# A Helical Minibinder on the Surface of a DinB-like Protein

The surface covered by this binder belongs to a DinB-like domain-containing protein and is formed from helices and their neighboring loops. It mixes aliphatic and aromatic side chains with charged groups and exposed backbone. The binder was a helical miniprotein of 68 residues.

Target sequence: MDFREVLKLQLEEYQCELKRLISGLTDEERRKMPSEMSHHIDFALWHATRAEDVLLNFGAKETDQLWVQDGWHERFNIPARDVGVGYSAEQVREMPSTPIELLLGYHEACREQTLDYISRVDPLELDKRCPFEALHRQLPDITKGGVLAHIVVETSQHLGQIGYIRGILRGINS

Starting binder sequence: MTLKERQEKAKEIIRLVHARLREKLGGEPVQSPQELTDVFMEVLEDYDIEFDDAARDILNFMLFALGH

The two are predicted to dock like this:
């Protein structure tokens, strides 16, 4: 099994788990902030998807983000430059109401792009440094393959946030 | 601005920010999104670089690359 097969399995598992975690939640539940200073599920999903879009397109493909190129930002009614990093609790609360179908549609578009890139990329290309050196030792030896590996870690952290919030709303093991 | 021009601007900005972080932090990790943002904006100001859409995208990439 090569690294591309490992990444594909991880990314597909993420999609399956996301669909499970979102399943049966009402619009109200997805927008619930468990505390005054927390995220909500819709924010976490949008933010994770923005991370995948940015990381893949700047760090590996060297192409424009789908968020801008395909006009997703207009459909969400969120500024083209926003990614949610450093949002205050008020900004999280004020995130435009978004149908779950739109959130999942953007996620699926980004994930399809990621899986397609992985399936077609020459393995030697992944050993090349991404066009931008990573900051600090937190992403040592940032290569295009390292960017792909980081997408899995970054999005999975936010998937964990979604699962935790679901557990608060519906109980652990829900 | 072309995709290639944006990429070249990105390489230069990232190089400058990385050098400033090494200088200020001595190899210690960046502590917060705000700390990176403050250094990023300082670099842009010191080198008279406009904070445009390309620069915002570069900042967002760097923030996500650090796990935010």

All structures and binding differences described here were computed, and none was measured. Each design was made from the best sequence up to that point, called the parent sequence, and compared with it.

## 1. F64Q

F64Q greatly weakened predicted binding to the target. In the parent sequence, F64 on binder helix 3 lay among target H47, R50, A51, V54, L55, V83 and V85, while its backbone hydrogen-bonded to target H150. With glutamine, the binder could not be placed reliably. A polar amide was presumably a poor substitute for an aromatic ring in this largely nonpolar pocket.

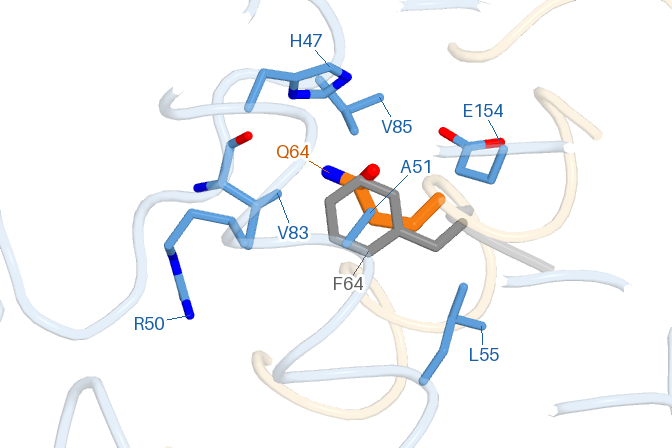
F64Q overlaid on the parent pose near target H47, A51, L55 and V83, with the old side chain gray, the new one orange and target residues blue. Dashes in these pictures mark polar contacts in a single prediction; the text goes by what most predictions agree on, which may be fewer bonds.

## 2. F64N

According to the prediction, the F64N variant bound the target far worse than the parent sequence. Again, no dependable binding mode emerged. Asparagine is polar and shorter still than glutamine, so it was unlikely to replace the ring against target A51, V54 and L55.

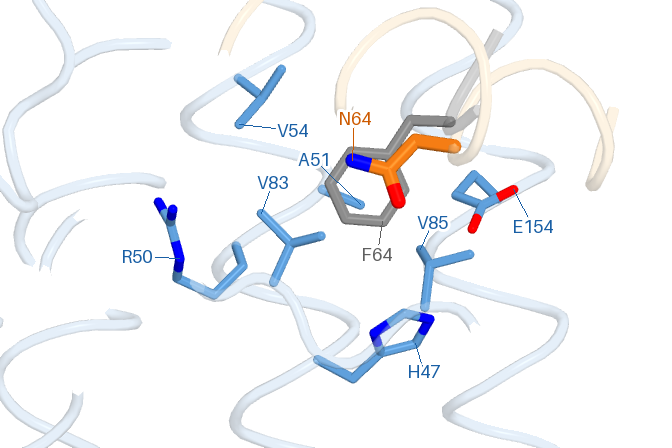
F64N overlaid on the parent pose, with target H47, R50, A51 and V54.

## 3. E28D

The E28D variant, built from the parent sequence, was modelled as neither stronger nor weaker, and was not kept. Neither acid made lasting contact with the target from this binder loop, which may explain why length mattered little. Elsewhere, binder L66 came against target H136 without evident benefit.

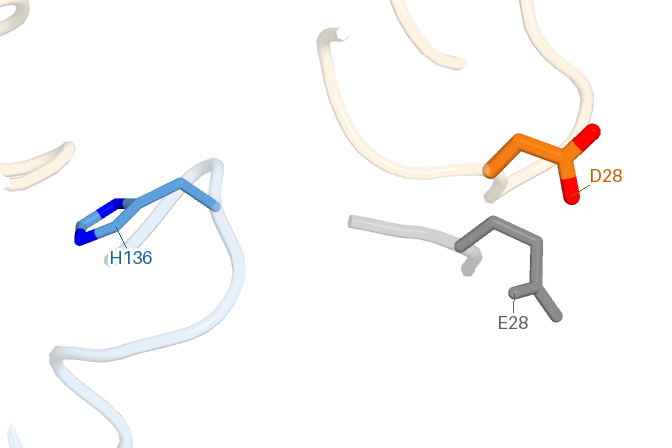
E28D in a binder loop, shown with target H136.

## 4. R6M

Relative to the parent sequence, R6M was expected to bind about the same, and arginine stayed. R6 on binder helix 1 had formed a salt bridge with target D64. Methionine gave this up and only grazed target F58, while binder F61 gained contact with target C130. Either the salt bridge contributed little or the new packing offset its loss.

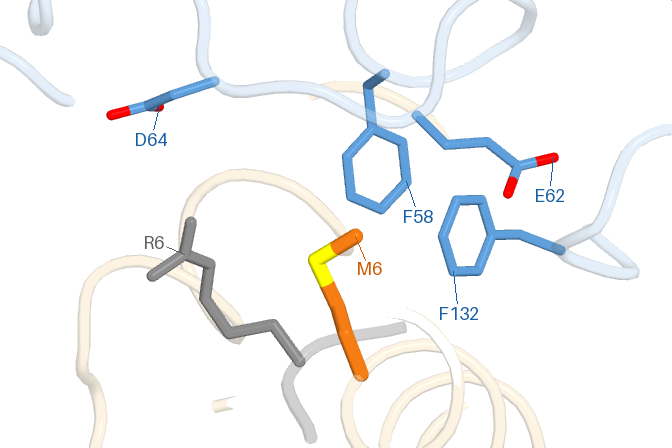
R6M with target F58, E62, D64 and F132.

## 5. D57V

D57V sharply weakened computed binding to the target. D57 on binder helix 3 had rested against target F58 and hydrogen-bonded to target Q65, whereas the variant had no trustworthy placement. A valine side chain cannot form that bond, and its branching near the backbone may also have suited the site poorly.

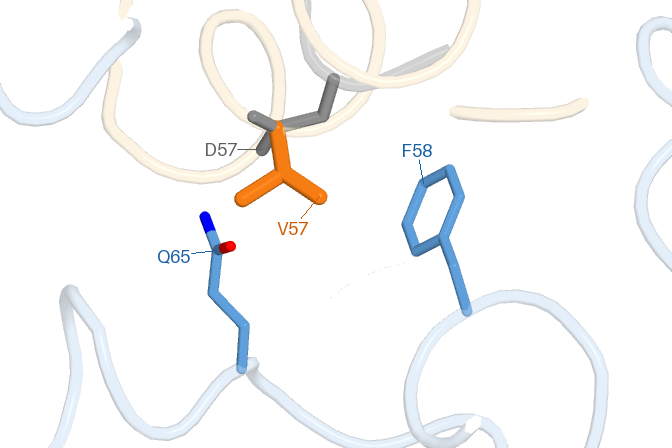
D57V with target F58 and Q65.

## 6. R6K

In the prediction, the R6K variant bound no differently from the parent sequence, which was retained. Lysine preserved both the positive charge and the salt bridge to target D64. Taken with the methionine result, this suggested a tolerant position.

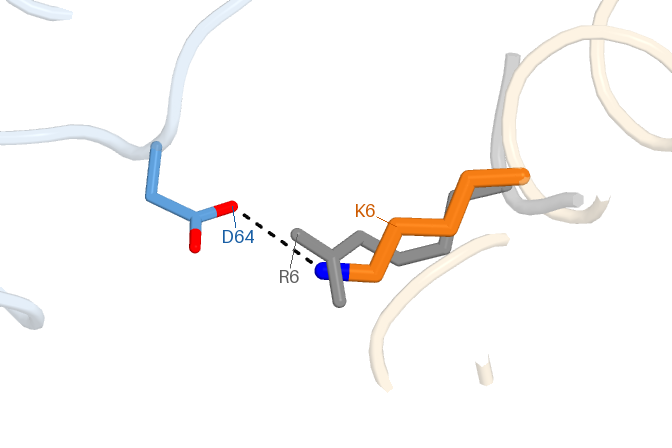
R6K with target D64.

## 7. F64S

Built from the parent sequence, the F64S variant was by far the weaker predicted binder. Its position on the target was uncertain, so no new contacts could be assigned. Serine is small and polar, and would probably have left empty much of the space between target L55 and V83 that the ring had occupied.

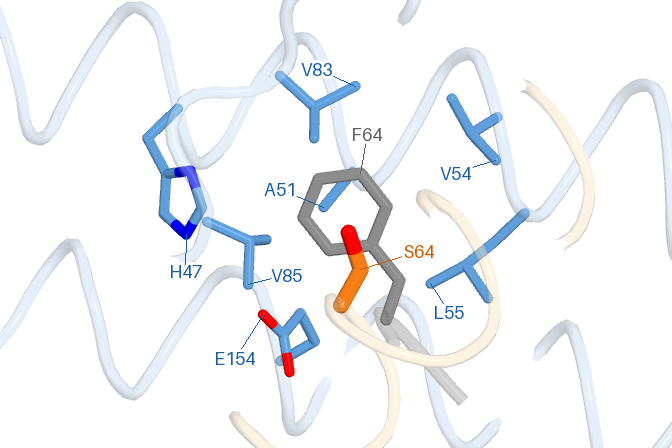
F64S overlaid on the parent pose among target A51, V54, L55, V83 and V85.

## 8. Q7H

Compared with the parent sequence, Q7H was predicted to bind much the same and was set aside. Q7 on binder helix 1 had lain against target E62, hydrogen-bonding to both its side chain and its backbone. Histidine leaned on target P131 instead, apparently an even exchange of one target loop for another.

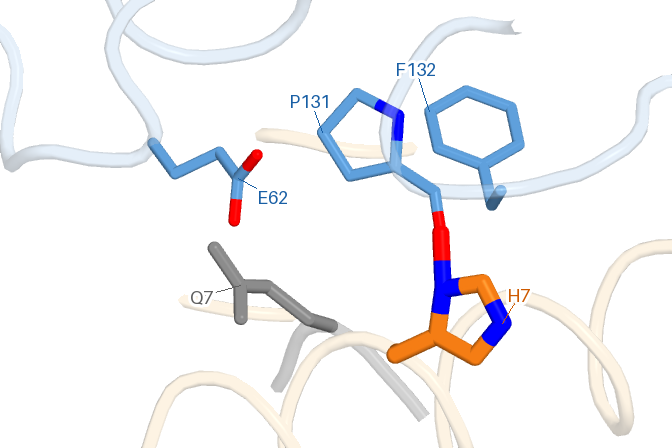
Q7H with target E62, P131 and F132.

## 9. D57F

D57F severely weakened modelled binding and left no reliable pose. An aromatic ring might have seemed a natural partner for target F58, but like valine it could not reproduce the aspartate's hydrogen bond to target Q65. Similar losses with a small and a large hydrophobe suggested that polarity or charge mattered here more than size.

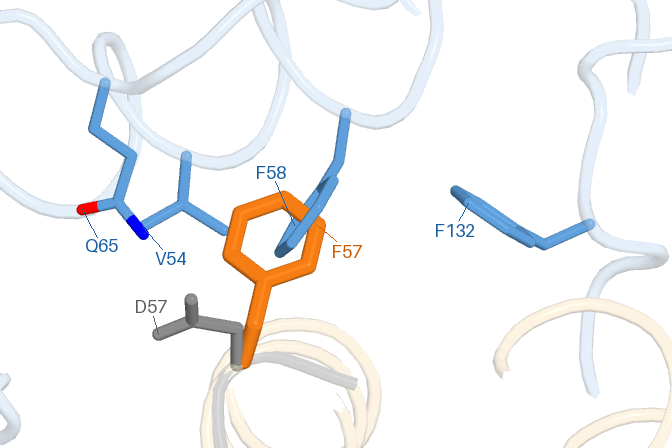
D57F overlaid on the parent pose beside target V54, F58, Q65 and F132.

## 10. Q7M

According to the prediction, the Q7M variant bound the target better than the parent sequence, and it became the new parent. The glutamine's hydrogen bonds disappeared, but methionine stayed against target E62 and also reached target P131. Its flexible, nonpolar chain may have helped by spanning both loops, where glutamine and histidine had each engaged one or the other. Hydrogen bonds near a protein surface often add little, because water competes for the same groups.

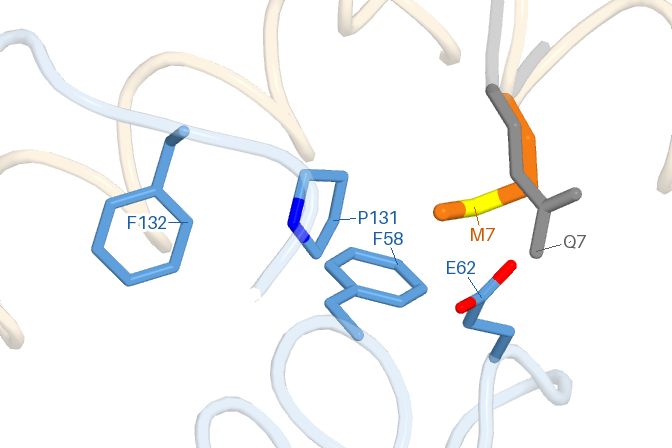
Q7M with target F58, E62, P131 and F132.

## 11. H18V

The H18V variant, made from the new parent sequence, was computed to be neither stronger nor weaker, so histidine remained. In this parent, H18 on binder helix 1 touched target A134, and valine met the adjacent L135 instead. Moving the contact along the same loop brought no apparent advantage.

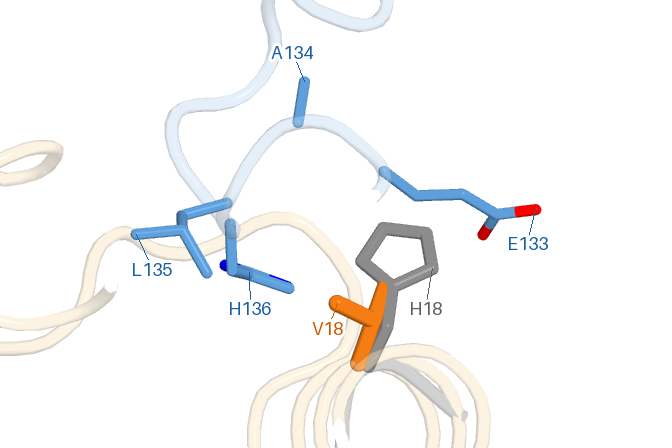
H18V beside target E133, A134, L135 and H136.

## 12. K11R

Relative to the parent sequence, K11R was expected to bind equally well, and it was not carried forward. K11 on binder helix 1 had rested on target P131. Arginine hydrogen-bonded to the backbone of that proline and lay against target F132. These contacts looked richer, and did not explain the lack of a gain.

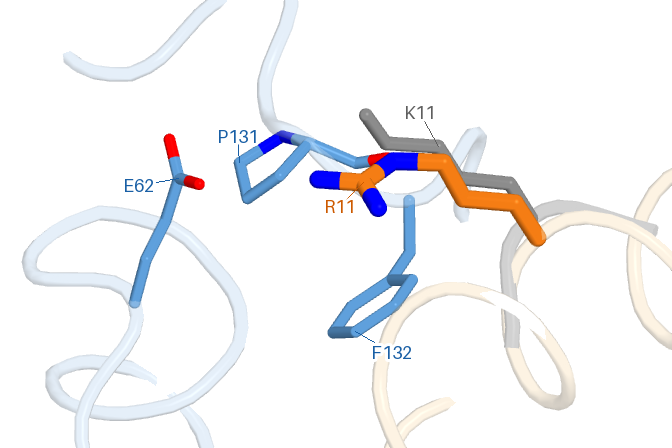
K11R with target E62, P131 and F132.

## 13. P29E

P29E left predicted binding essentially unchanged and was not adopted. P29, in a binder loop, had no persistent partner on the target. Glutamate reached target Q138, but such a contact between flexible polar side chains was probably worth little.

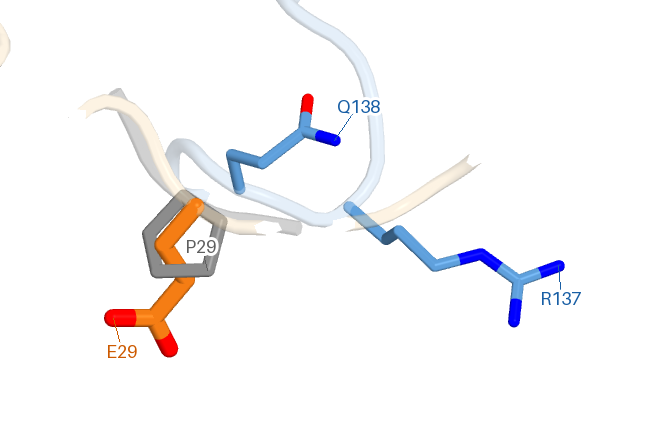
P29E with target R137 and Q138.

## 14. M7K

In the prediction, the M7K variant bound the target worse than the parent sequence. Lysine replaced the methionine's packing on target E62 and P131 with a salt bridge to E62. Binder L3 also parted from target T63, and binder D57 lost the packing and salt bridge that it made with target R81 in the parent. The new charge pair seemed unable to make up for nonpolar contact across both loops, and may have shifted the binder.

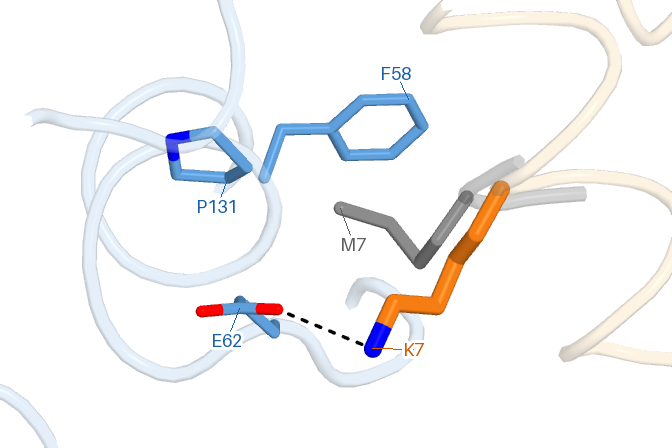
M7K with target F58, E62 and P131.

## 15. L63Y

The L63Y variant was the stronger predicted binder beside its parent sequence, and Y63 was carried forward with M7. This position on binder helix 3 lay against target V85 both before and after the change. The broad tyrosine ring may have covered the valine more fully, although the contacts alone did not account for the gain.

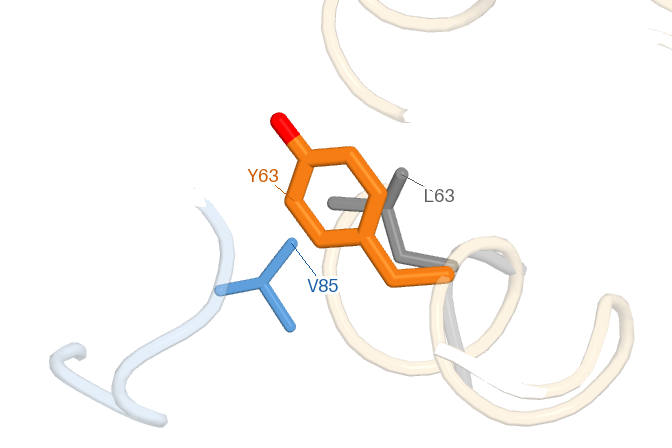
L63Y with target V85.

## 16. H68N

Relative to the parent sequence, H68N was expected to bind worse. The binder's terminal H68 had rested on target V85 and made a backbone hydrogen bond to target H47. Asparagine merely brushed those residues and target E154 and H158, suggesting that the ring had helped to seat the end of the chain.

Other contacts shifted too. Binder H18, F61 and F64 picked up target E133, C130 and V85, respectively, but binder M7 left target P131, and binder D57 lost its packing and salt bridge with target R81.

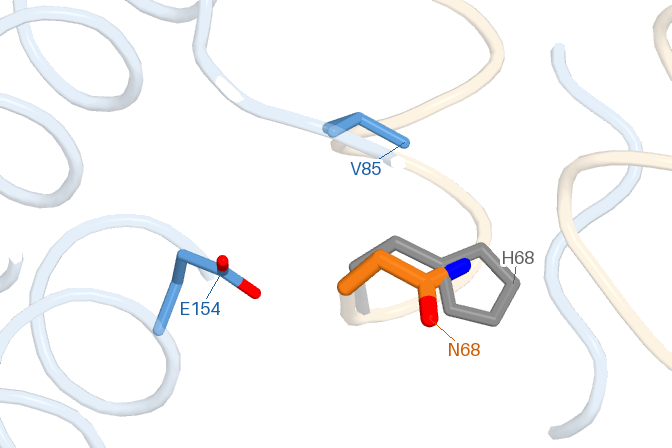
H68N with target V85 and E154.

## 17. F64P

F64P greatly weakened computed binding to the target. Proline retained the backbone hydrogen bond to target H150 and contact with target A51 and L55, but no longer reached H47, R50, V54 or V83. Binder D53 lost its salt bridge to target R81, and new contacts from binder I14 and M62 to target L135 did not compensate. Proline can distort a helix, but the likeliest fault shared by all the replacements at this position was a poorly filled pocket.

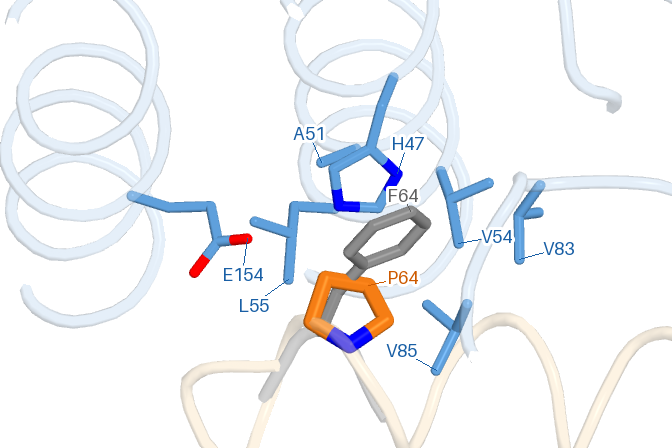
F64P among target H47, A51, V54, L55 and V83.

## 18. I14S

According to the prediction, the I14S variant bound the target far better than the parent sequence, and the change was kept. I14 on binder helix 1 had lain against target F132. Serine preserved that contact and added a hydrogen bond to the backbone of target E133. Binder A10 and H18 also gained contact with target F58 and E133, respectively.

The smaller side chain may have let the helix settle closer while satisfying an exposed backbone group. This apparently outweighed the approach of binder R6 to the similarly charged target R81, and the loss of packing between binder D57 and R81, whose salt bridge remained.

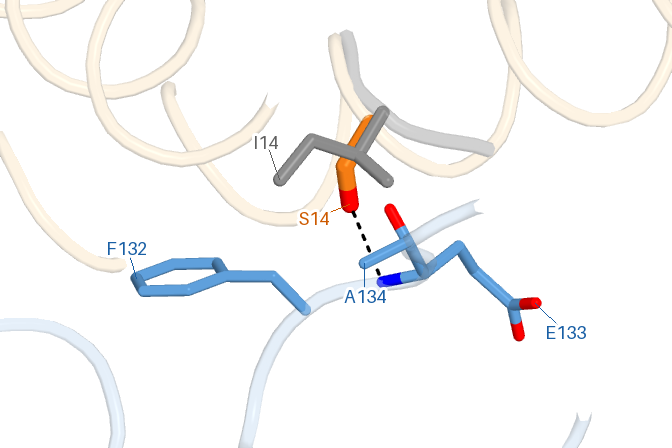
I14S with target F132, E133 and A134.

## What the target asked of a binder

The best design was Q7M/I14S/L63Y. It had a confidently modelled interface and was predicted to bind far better than the starting sequence.

Final binder sequence: MTLKERMEKAKEISRLVHARLREKLGGEPVQSPQELTDVFMEVLEDYDIEFDDAARDILNFMYFALGH

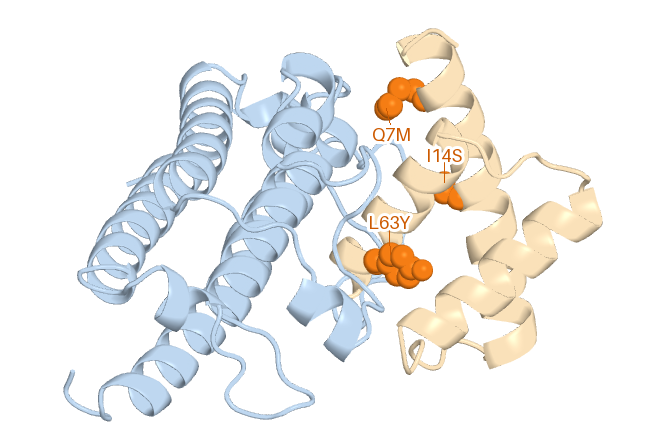
The final complex, with the target pale blue, the binder pale orange and the Q7M/I14S/L63Y side chains as orange spheres.

On binder helix 3, the predictions favored phenylalanine at position 64, filling the pocket around target A51, V54, L55 and V83, and aspartate at 57, within reach of target Q65 and R81. Beside target V85 they preferred rings, with tyrosine at binder position 63 and histidine at the terminal position 68. Binder F61 also lay in a broad nonpolar patch, although it was never varied.

On binder helix 1, they favored flexible, nonpolar methionine at position 7, spanning target E62 and P131, and small, hydrogen-bonding serine at 14, facing the backbone of target E133. Binder positions 6, 11, 18, 28 and 29 were indifferent to the changes tried. The choices to avoid, as predicted, were smaller polar residues or proline at 64, hydrophobic residues at 57, lysine at 7 and asparagine at 68.